# A minibinder against a bacterial nucleotidyl transferase

The target is a bacterial nucleotidyl transferase, shown here as a sequence that may be one domain of the protein. The binding site joins two largely helical stretches, one near each end of the chain.

Target sequence: MKAMILAAGRGERLRPLTDRVPKPLIDVGGQPLIGHHLRALAAAGLRDVVINVAYRGEQIQRALGDGRRYGLRIVYSLEEPGALDTGGGIAHALPLLGPAPFMLISSDVFSDIDYGALAAARAGAEAHLVLVDNPVHHARGDFGLRGERVVDAAPRLTYAGVGVFAPHWFAGRSEPRFPLAAVLREAIDADAASGEHHRGRWIDVGRPSALAAARQGLSAA

Starting minibinder, 63 residues: KKLTAEEFDKYAEIVYDYLKEKYGDLAKDISVDLFLELIEAYGKGDFDKFFKLAKSYFDKKDN

Predicted starting complex, target first:
């Protein structure tokens, strides 16, 4: 199973820290934020990694290289800032991802999600979402979970930014720029979306307080 | 006493505005450790620590 890490974001809420360093490279406990994902993927045996880049993409490529330092093979999908949105960025990367289901990871996430277990259980998934309890800043949530079936109904959980997707969900789009949420809703409406509730650690690193919490969690252990 | 997430992020904006006014573009070179430490010092009212840390970091220029 290949993995894709979404690393094209601007990181506006982490200024000044992101004025000269892209968010995936922000230090979290002595490692870049994206480095935590790379180490977890290596430990899980998912060695083929696609990373999309836009804002300061050359810095990301220089910092991570070909992935050999992590025991990985990294290939980069280059985007212009703001050109594609998340869904469009995944669609643009499809030639690199190939025809099999792939794991999708937001670089903004700091979590203890077990990528090895996820990959092993969901190797044939159509669309499989990891969901978490709603954080304070997103109390409404995204989607409901009925057994393993993801539904567009209350009570809602929050999409964790981690899942396994068949490539066909992103193919054949009429517009090059589209959100991931449109794809998730299509899979849910087709009754093709499964999910799981992750009750471990999960932090969406989008603000200084979330960054501090992620770093404190590492030091408190 | 620990700052709430809302307090921390509010003070982050105040600290950034101060650093930008005082140090200009040099504020963009701030380390994660220093920025988070300044926010905590400001939020706890430890302004002597705040100013000492900021001055120590930003006054280190090549001459």

None of these binders has been made or assayed, so all structures and outcomes are computed.

In the starting model, binder helix 1 runs from target R207, P208 and S209 to target P16 and D19. Helix 2 lies against target D19 and R20, while helix 3 spans target P16, L17, L211, A212 and R215. Each trial mutates the parent sequence, meaning the best design so far, and is judged against it.

## Helix 3 and the start of helix 1

Trial 1 makes F35→Y and L36→F. Carrying both, the binder is predicted to bind better than the parent sequence. On helix 3, binder Y35 rests on target P16 and L17, as the phenylalanine did. Binder L36 lay against target A212 and R215, whereas F36 meets P208, L211 and A212, and binder V32 gives up its contact with L211. The larger ring plausibly covers this nonpolar patch better, although either mutation could supply the gain. Both are carried forward.

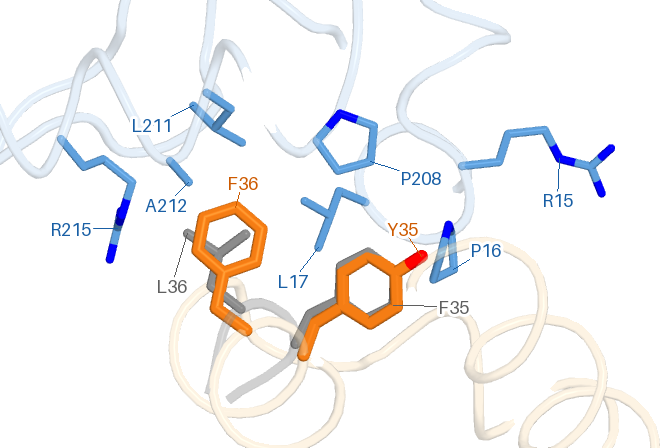
F35→Y and L36→F near target P16, L17, P208, L211 and A212, with old side chains gray, new ones orange and target residues blue. Throughout, dashed lines are the polar contacts of just the one model drawn; the discussion ignores those that don't recur across predictions.

Trial 2 puts A5→Y and D9→Y into helix 1, and predicted affinity falls sharply. Binder A5 only grazed target S209, but D9 lay against target R207 and hydrogen-bonded to both the backbone and side chain of S209. The variant cannot be placed reliably on the target. Lost hydrogen bonds and added bulk are both possible causes.

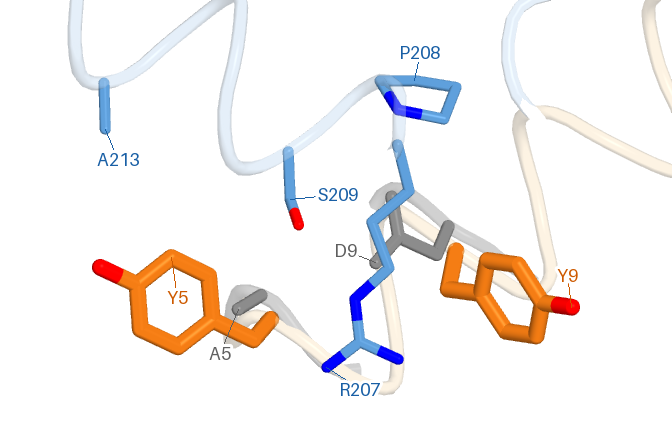
A5→Y and D9→Y laid onto the parent's pose, near target R207, P208 and S209.

In trial 3, following F36→N, computed affinity decreases greatly. The binder's ring sat against target P208, L211 and A212, and with asparagine the model finds no trustworthy binding mode. This lone mutation suggests that a small polar amide cannot stand in for a hydrophobic side chain here.

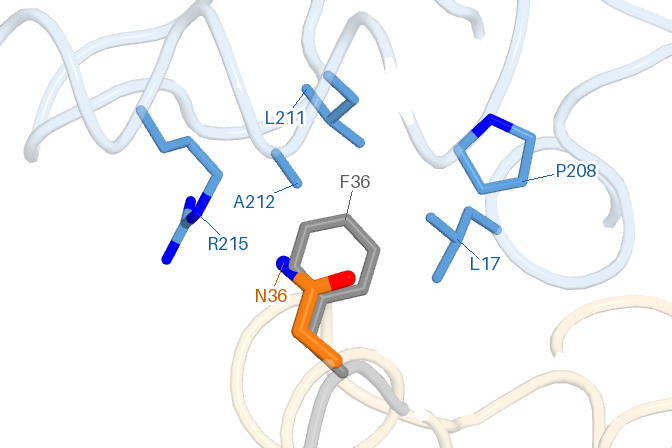
F36→N beside target P208, L211 and A212.

For trial 4, F8→H with Y35→D, the predicted binding outlook is strongly negative. Binder F8 covered target P208, S209 and A212, while Y35 covered target P16 and L17. The variant's placement is too uncertain for contacts to be read. Both mutations bring polarity to largely nonpolar surfaces, which probably offer little in return for the water that polar groups must shed.

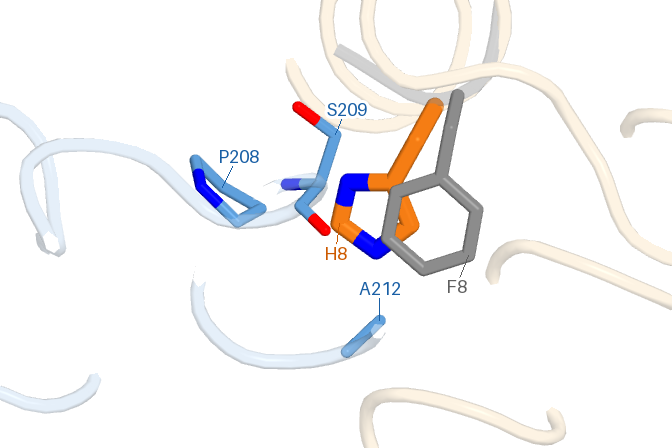
F8→H laid onto the parent's pose, near target P208, S209 and A212.

## Along helix 1

Trial 5 introduces Y16→K and K52→E, and the result is a predicted improvement in binding. In the parent, binder Y16 lay against target R15 and P16 and hydrogen-bonded to R15. K16 keeps the packing without the bond. Binder position 52, on helix 4, has no lasting contact with the target before or after, so the contacts do not explain the gain. Both mutations join the parent sequence.

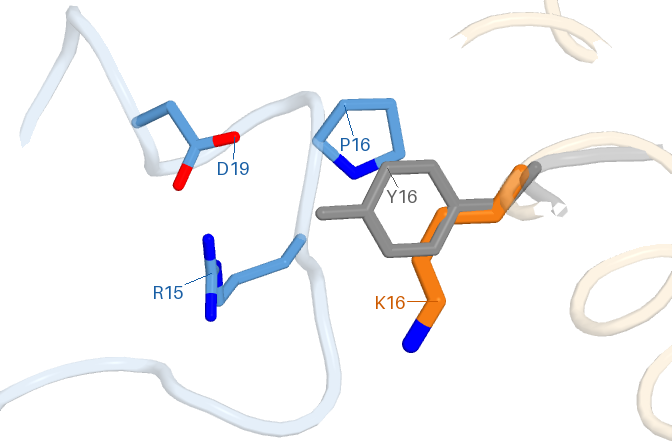
Y16→K beside target R15, P16 and D19.

Carrying A5→Q in trial 6, the binder is greatly impaired in modelled binding. Alanine only brushed target S209, whereas glutamine presses against it and the binder shifts on the target. The likely lesson is that this position has little spare room, so extra contact can disturb the wider fit.

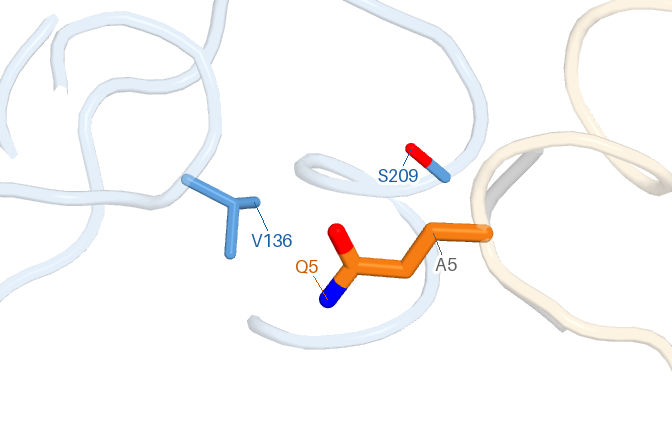
A5→Q with target V136 and S209.

When trial 7 puts K20→E into the binder, predicted affinity rises. The lysine had no stable partner on the target, but the glutamate forms a salt bridge with target R15. There are possible costs: binder E20 lies near the like charge of target D19, and binder K16 is now near that of R15. The new attraction appears to outweigh them, and E20 is carried forward.

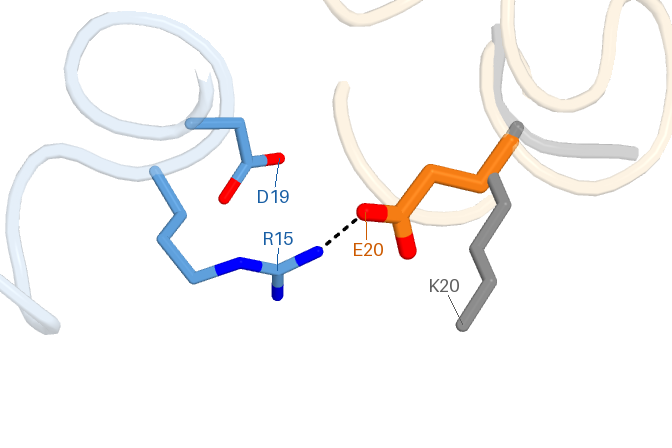
K20→E beside target R15 and D19.

After F8→S in trial 8, computed affinity decreases steeply. The binder's ring spanned target P208, S209 and A212, while serine scarcely reaches S209. Binder Y35 and F36 pick up contact with target P208, and binder D25 loses its backbone hydrogen bond to target R20. These adjustments apparently cannot replace the surface that phenylalanine buried.

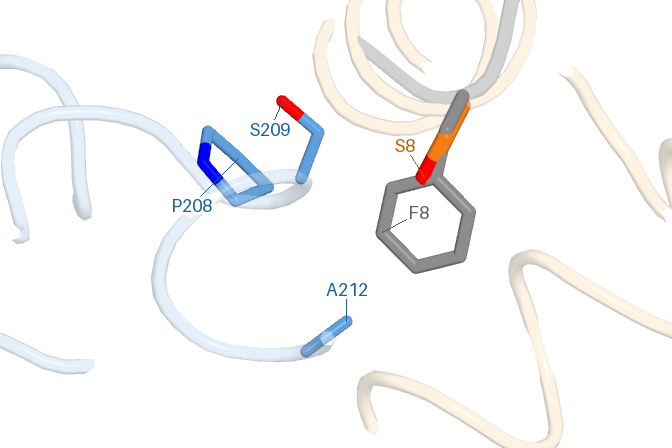
F8→S beside target P208, S209 and A212.

## The loop before helix 3, and the face of helix 1

For trial 9, S31→T, the predicted binding outlook is roughly neutral. Serine and threonine in this binder loop both just skim target L17, so the added methyl group probably has little to act on. The parent sequence keeps S31.

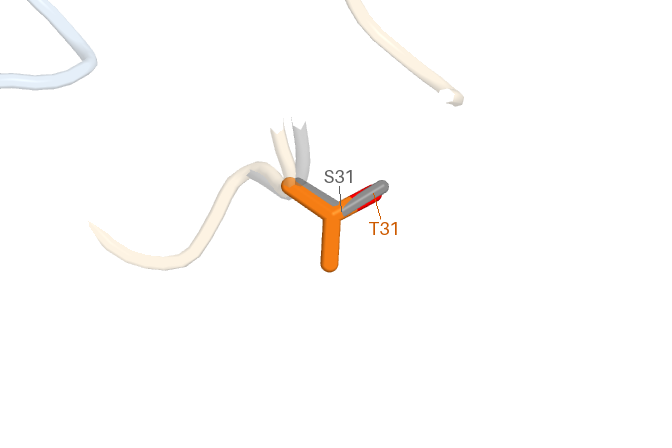
S31→T, with no target residue close enough to be drawn.

Introduce F8→Q and K16→Y, as trial 10 does, and you get a large predicted decline in binding. Binder Q8 touches target S209 but lacks the ring's contacts with P208 and A212. Binder Y16 regains its hydrogen bond to target R15 and removes a like-charge pairing. Elsewhere, binder D25 gains a salt bridge with target R20, F36 gains target P208 and R215, and E20 is no longer close to target D19. Favorable as these changes look, trial 8 suggests that losing F8 outweighs them, though Y16 may share the blame.

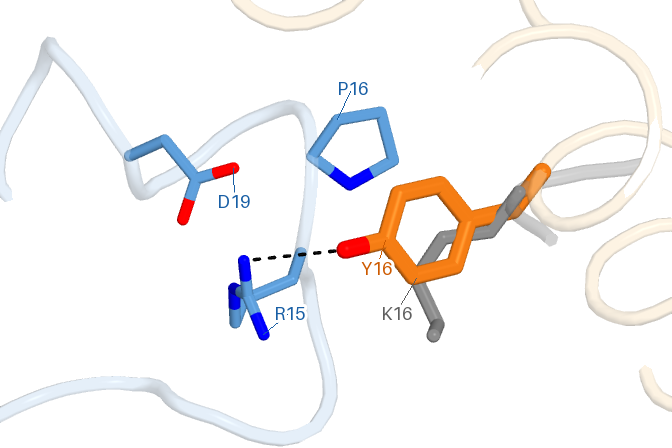
K16→Y beside target R15, P16 and D19.

With L19→I and S31→T in trial 11, the binder is essentially unchanged in predicted binding. On helix 1, binder I19 just reaches target P16, where leucine made no consistent contact, and T31 again skims target L17. Binder D25 gains a salt bridge with target R20, and V32 regains target L211, without evident benefit. Neither mutation is kept.

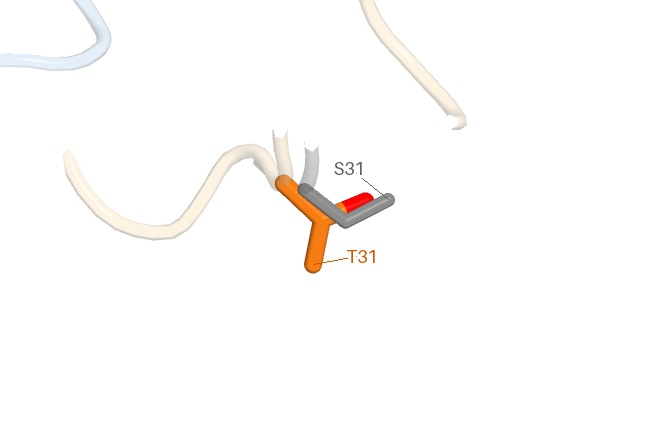
S31→T, shown without target residues because none lies near enough.

## Helix 2 and the polar contacts

When trial 12 puts K2→L and K28→F into the binder, expected affinity falls. Near the binder's N terminus, L2 loses the faint contact that lysine made with target Q216. On helix 2, F28 lies against target D19 and R20 as K28 did, and elsewhere binder D9 gains a salt bridge with target R207. A ring may suit this charged surface less well than lysine, but the two mutations cannot be separated.

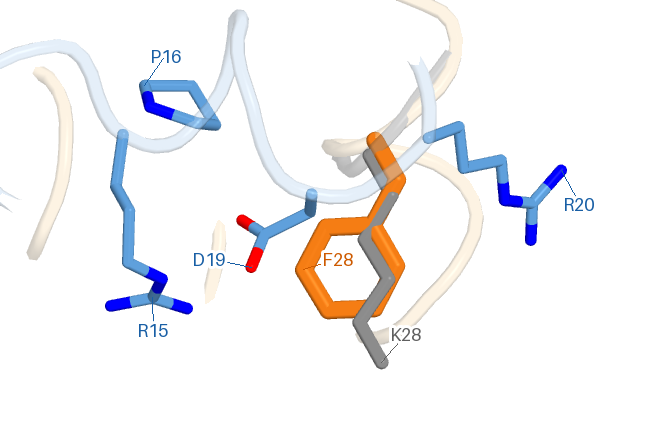
K28→F near target R15, P16, D19 and R20.

Following D25→Y in trial 13, modelled affinity decreases. Binder D25, on helix 2, made a backbone hydrogen bond with target R20, whereas tyrosine makes no persistent contact. Aspartate may help hold this region in place, perhaps through its attraction to the arginine.

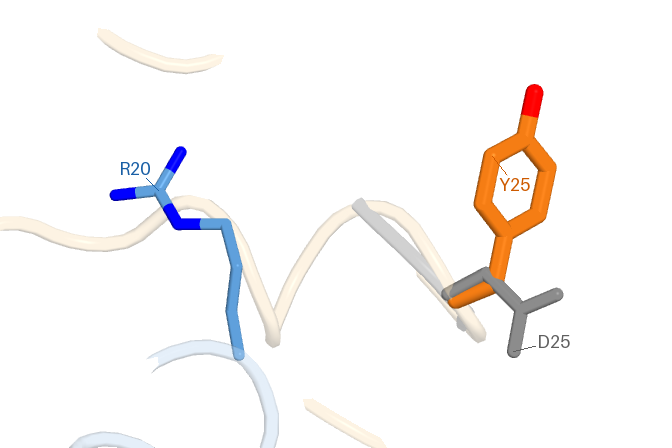
D25→Y beside target R20.

For trial 14, K16→H with D29→E, the computed binding outlook is negative. Binder H16 still lies against target R15 and P16, now without the like charge, and E29 retains the packing and salt bridge with target R20. Binder D9 gains a salt bridge with target R207, while D25 loses its backbone bond to target R20. That loss may matter, but the contacts offer no clear explanation.

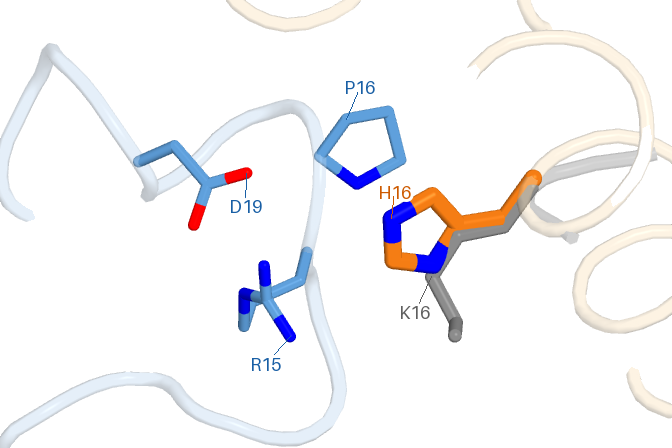
K16→H beside target R15, P16 and D19.

Trial 15 introduces A5→I and E20→Q, giving a predicted decline in binding. Binder I5, like alanine, only grazes target S209. Binder Q20 loses the salt bridge and hardly meets target R15. Because glutamine is about the size of glutamate, this fits the idea that charge matters at position 20, though bulk at position 5 may also contribute.

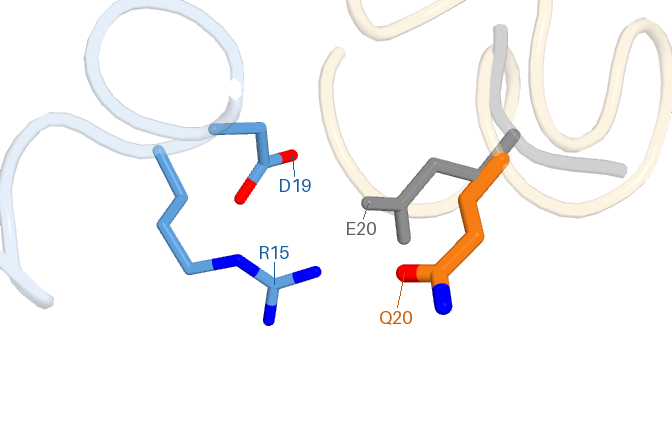
E20→Q beside target R15 and D19.

Carrying D9→I and I30→M in trial 16, the binder is severely impaired in predicted binding. In the parent, binder D9 hydrogen-bonded to target S209, and loop residue I30 rested on target P16. No dependable arrangement emerges for the variant. Isoleucine's side chain cannot make those hydrogen bonds, which echoes trial 2, but neither trial changes D9 alone.

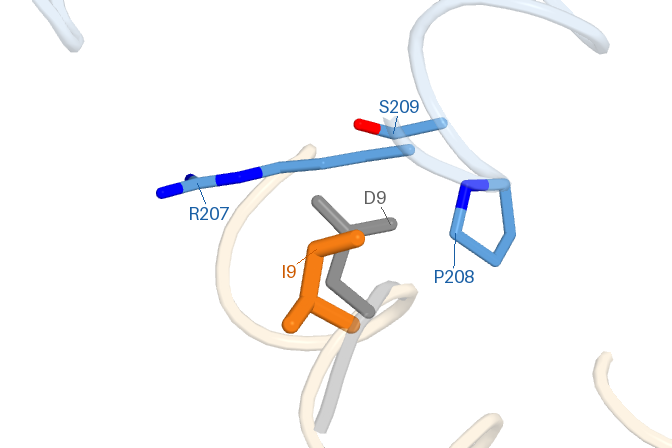
D9→I laid onto the parent's pose, near target R207, P208 and S209.

## The whole interface

The best design is that of trial 7, which carries Y16→K, K20→E, F35→Y, L36→F and K52→E. It is predicted to bind far better than the start, and its interface is modelled with confidence.

Final sequence: KKLTAEEFDKYAEIVKDYLEEKYGDLAKDISVDLYFELIEAYGKGDFDKFFELAKSYFDKKDN

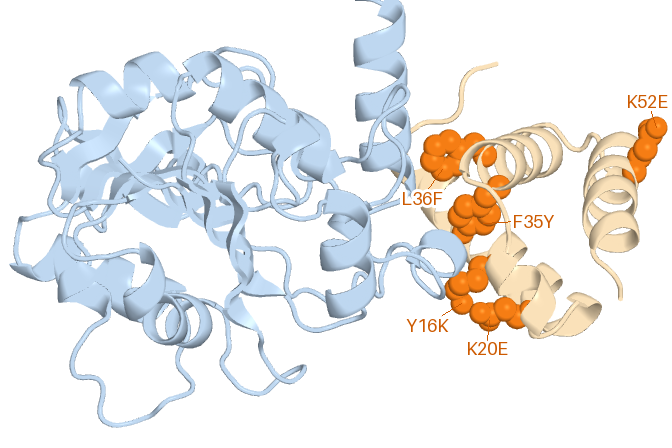
The final complex, with the target pale blue, the binder pale orange and side chains that differ from the start as orange spheres.

The predictions favor an aromatic center: binder F8 on target P208, S209 and A212, F36 on target L211 and A212, and Y35 on target P16 and L17. The evidence is firmest for F8 and F36, each of which was mutated alone. Binder A12, I30 and V32 add nonpolar contact around them.

At the edges, the predictions favor acidic binder residues: E20 facing target R15, D25 and D29 facing target R20, and D9 bonding to target S209. Binder D33 pairs with target R215, though no trial varies it. Lysine is the best-supported choice at binder positions 16 and 28, on the evidence of paired mutations only, while positions 19 and 31 tolerate conservative changes.

The changes to avoid, by these predictions, are polar replacements for the central rings, larger side chains at binder position 5, and uncharged replacements for binder D9, E20 or D25.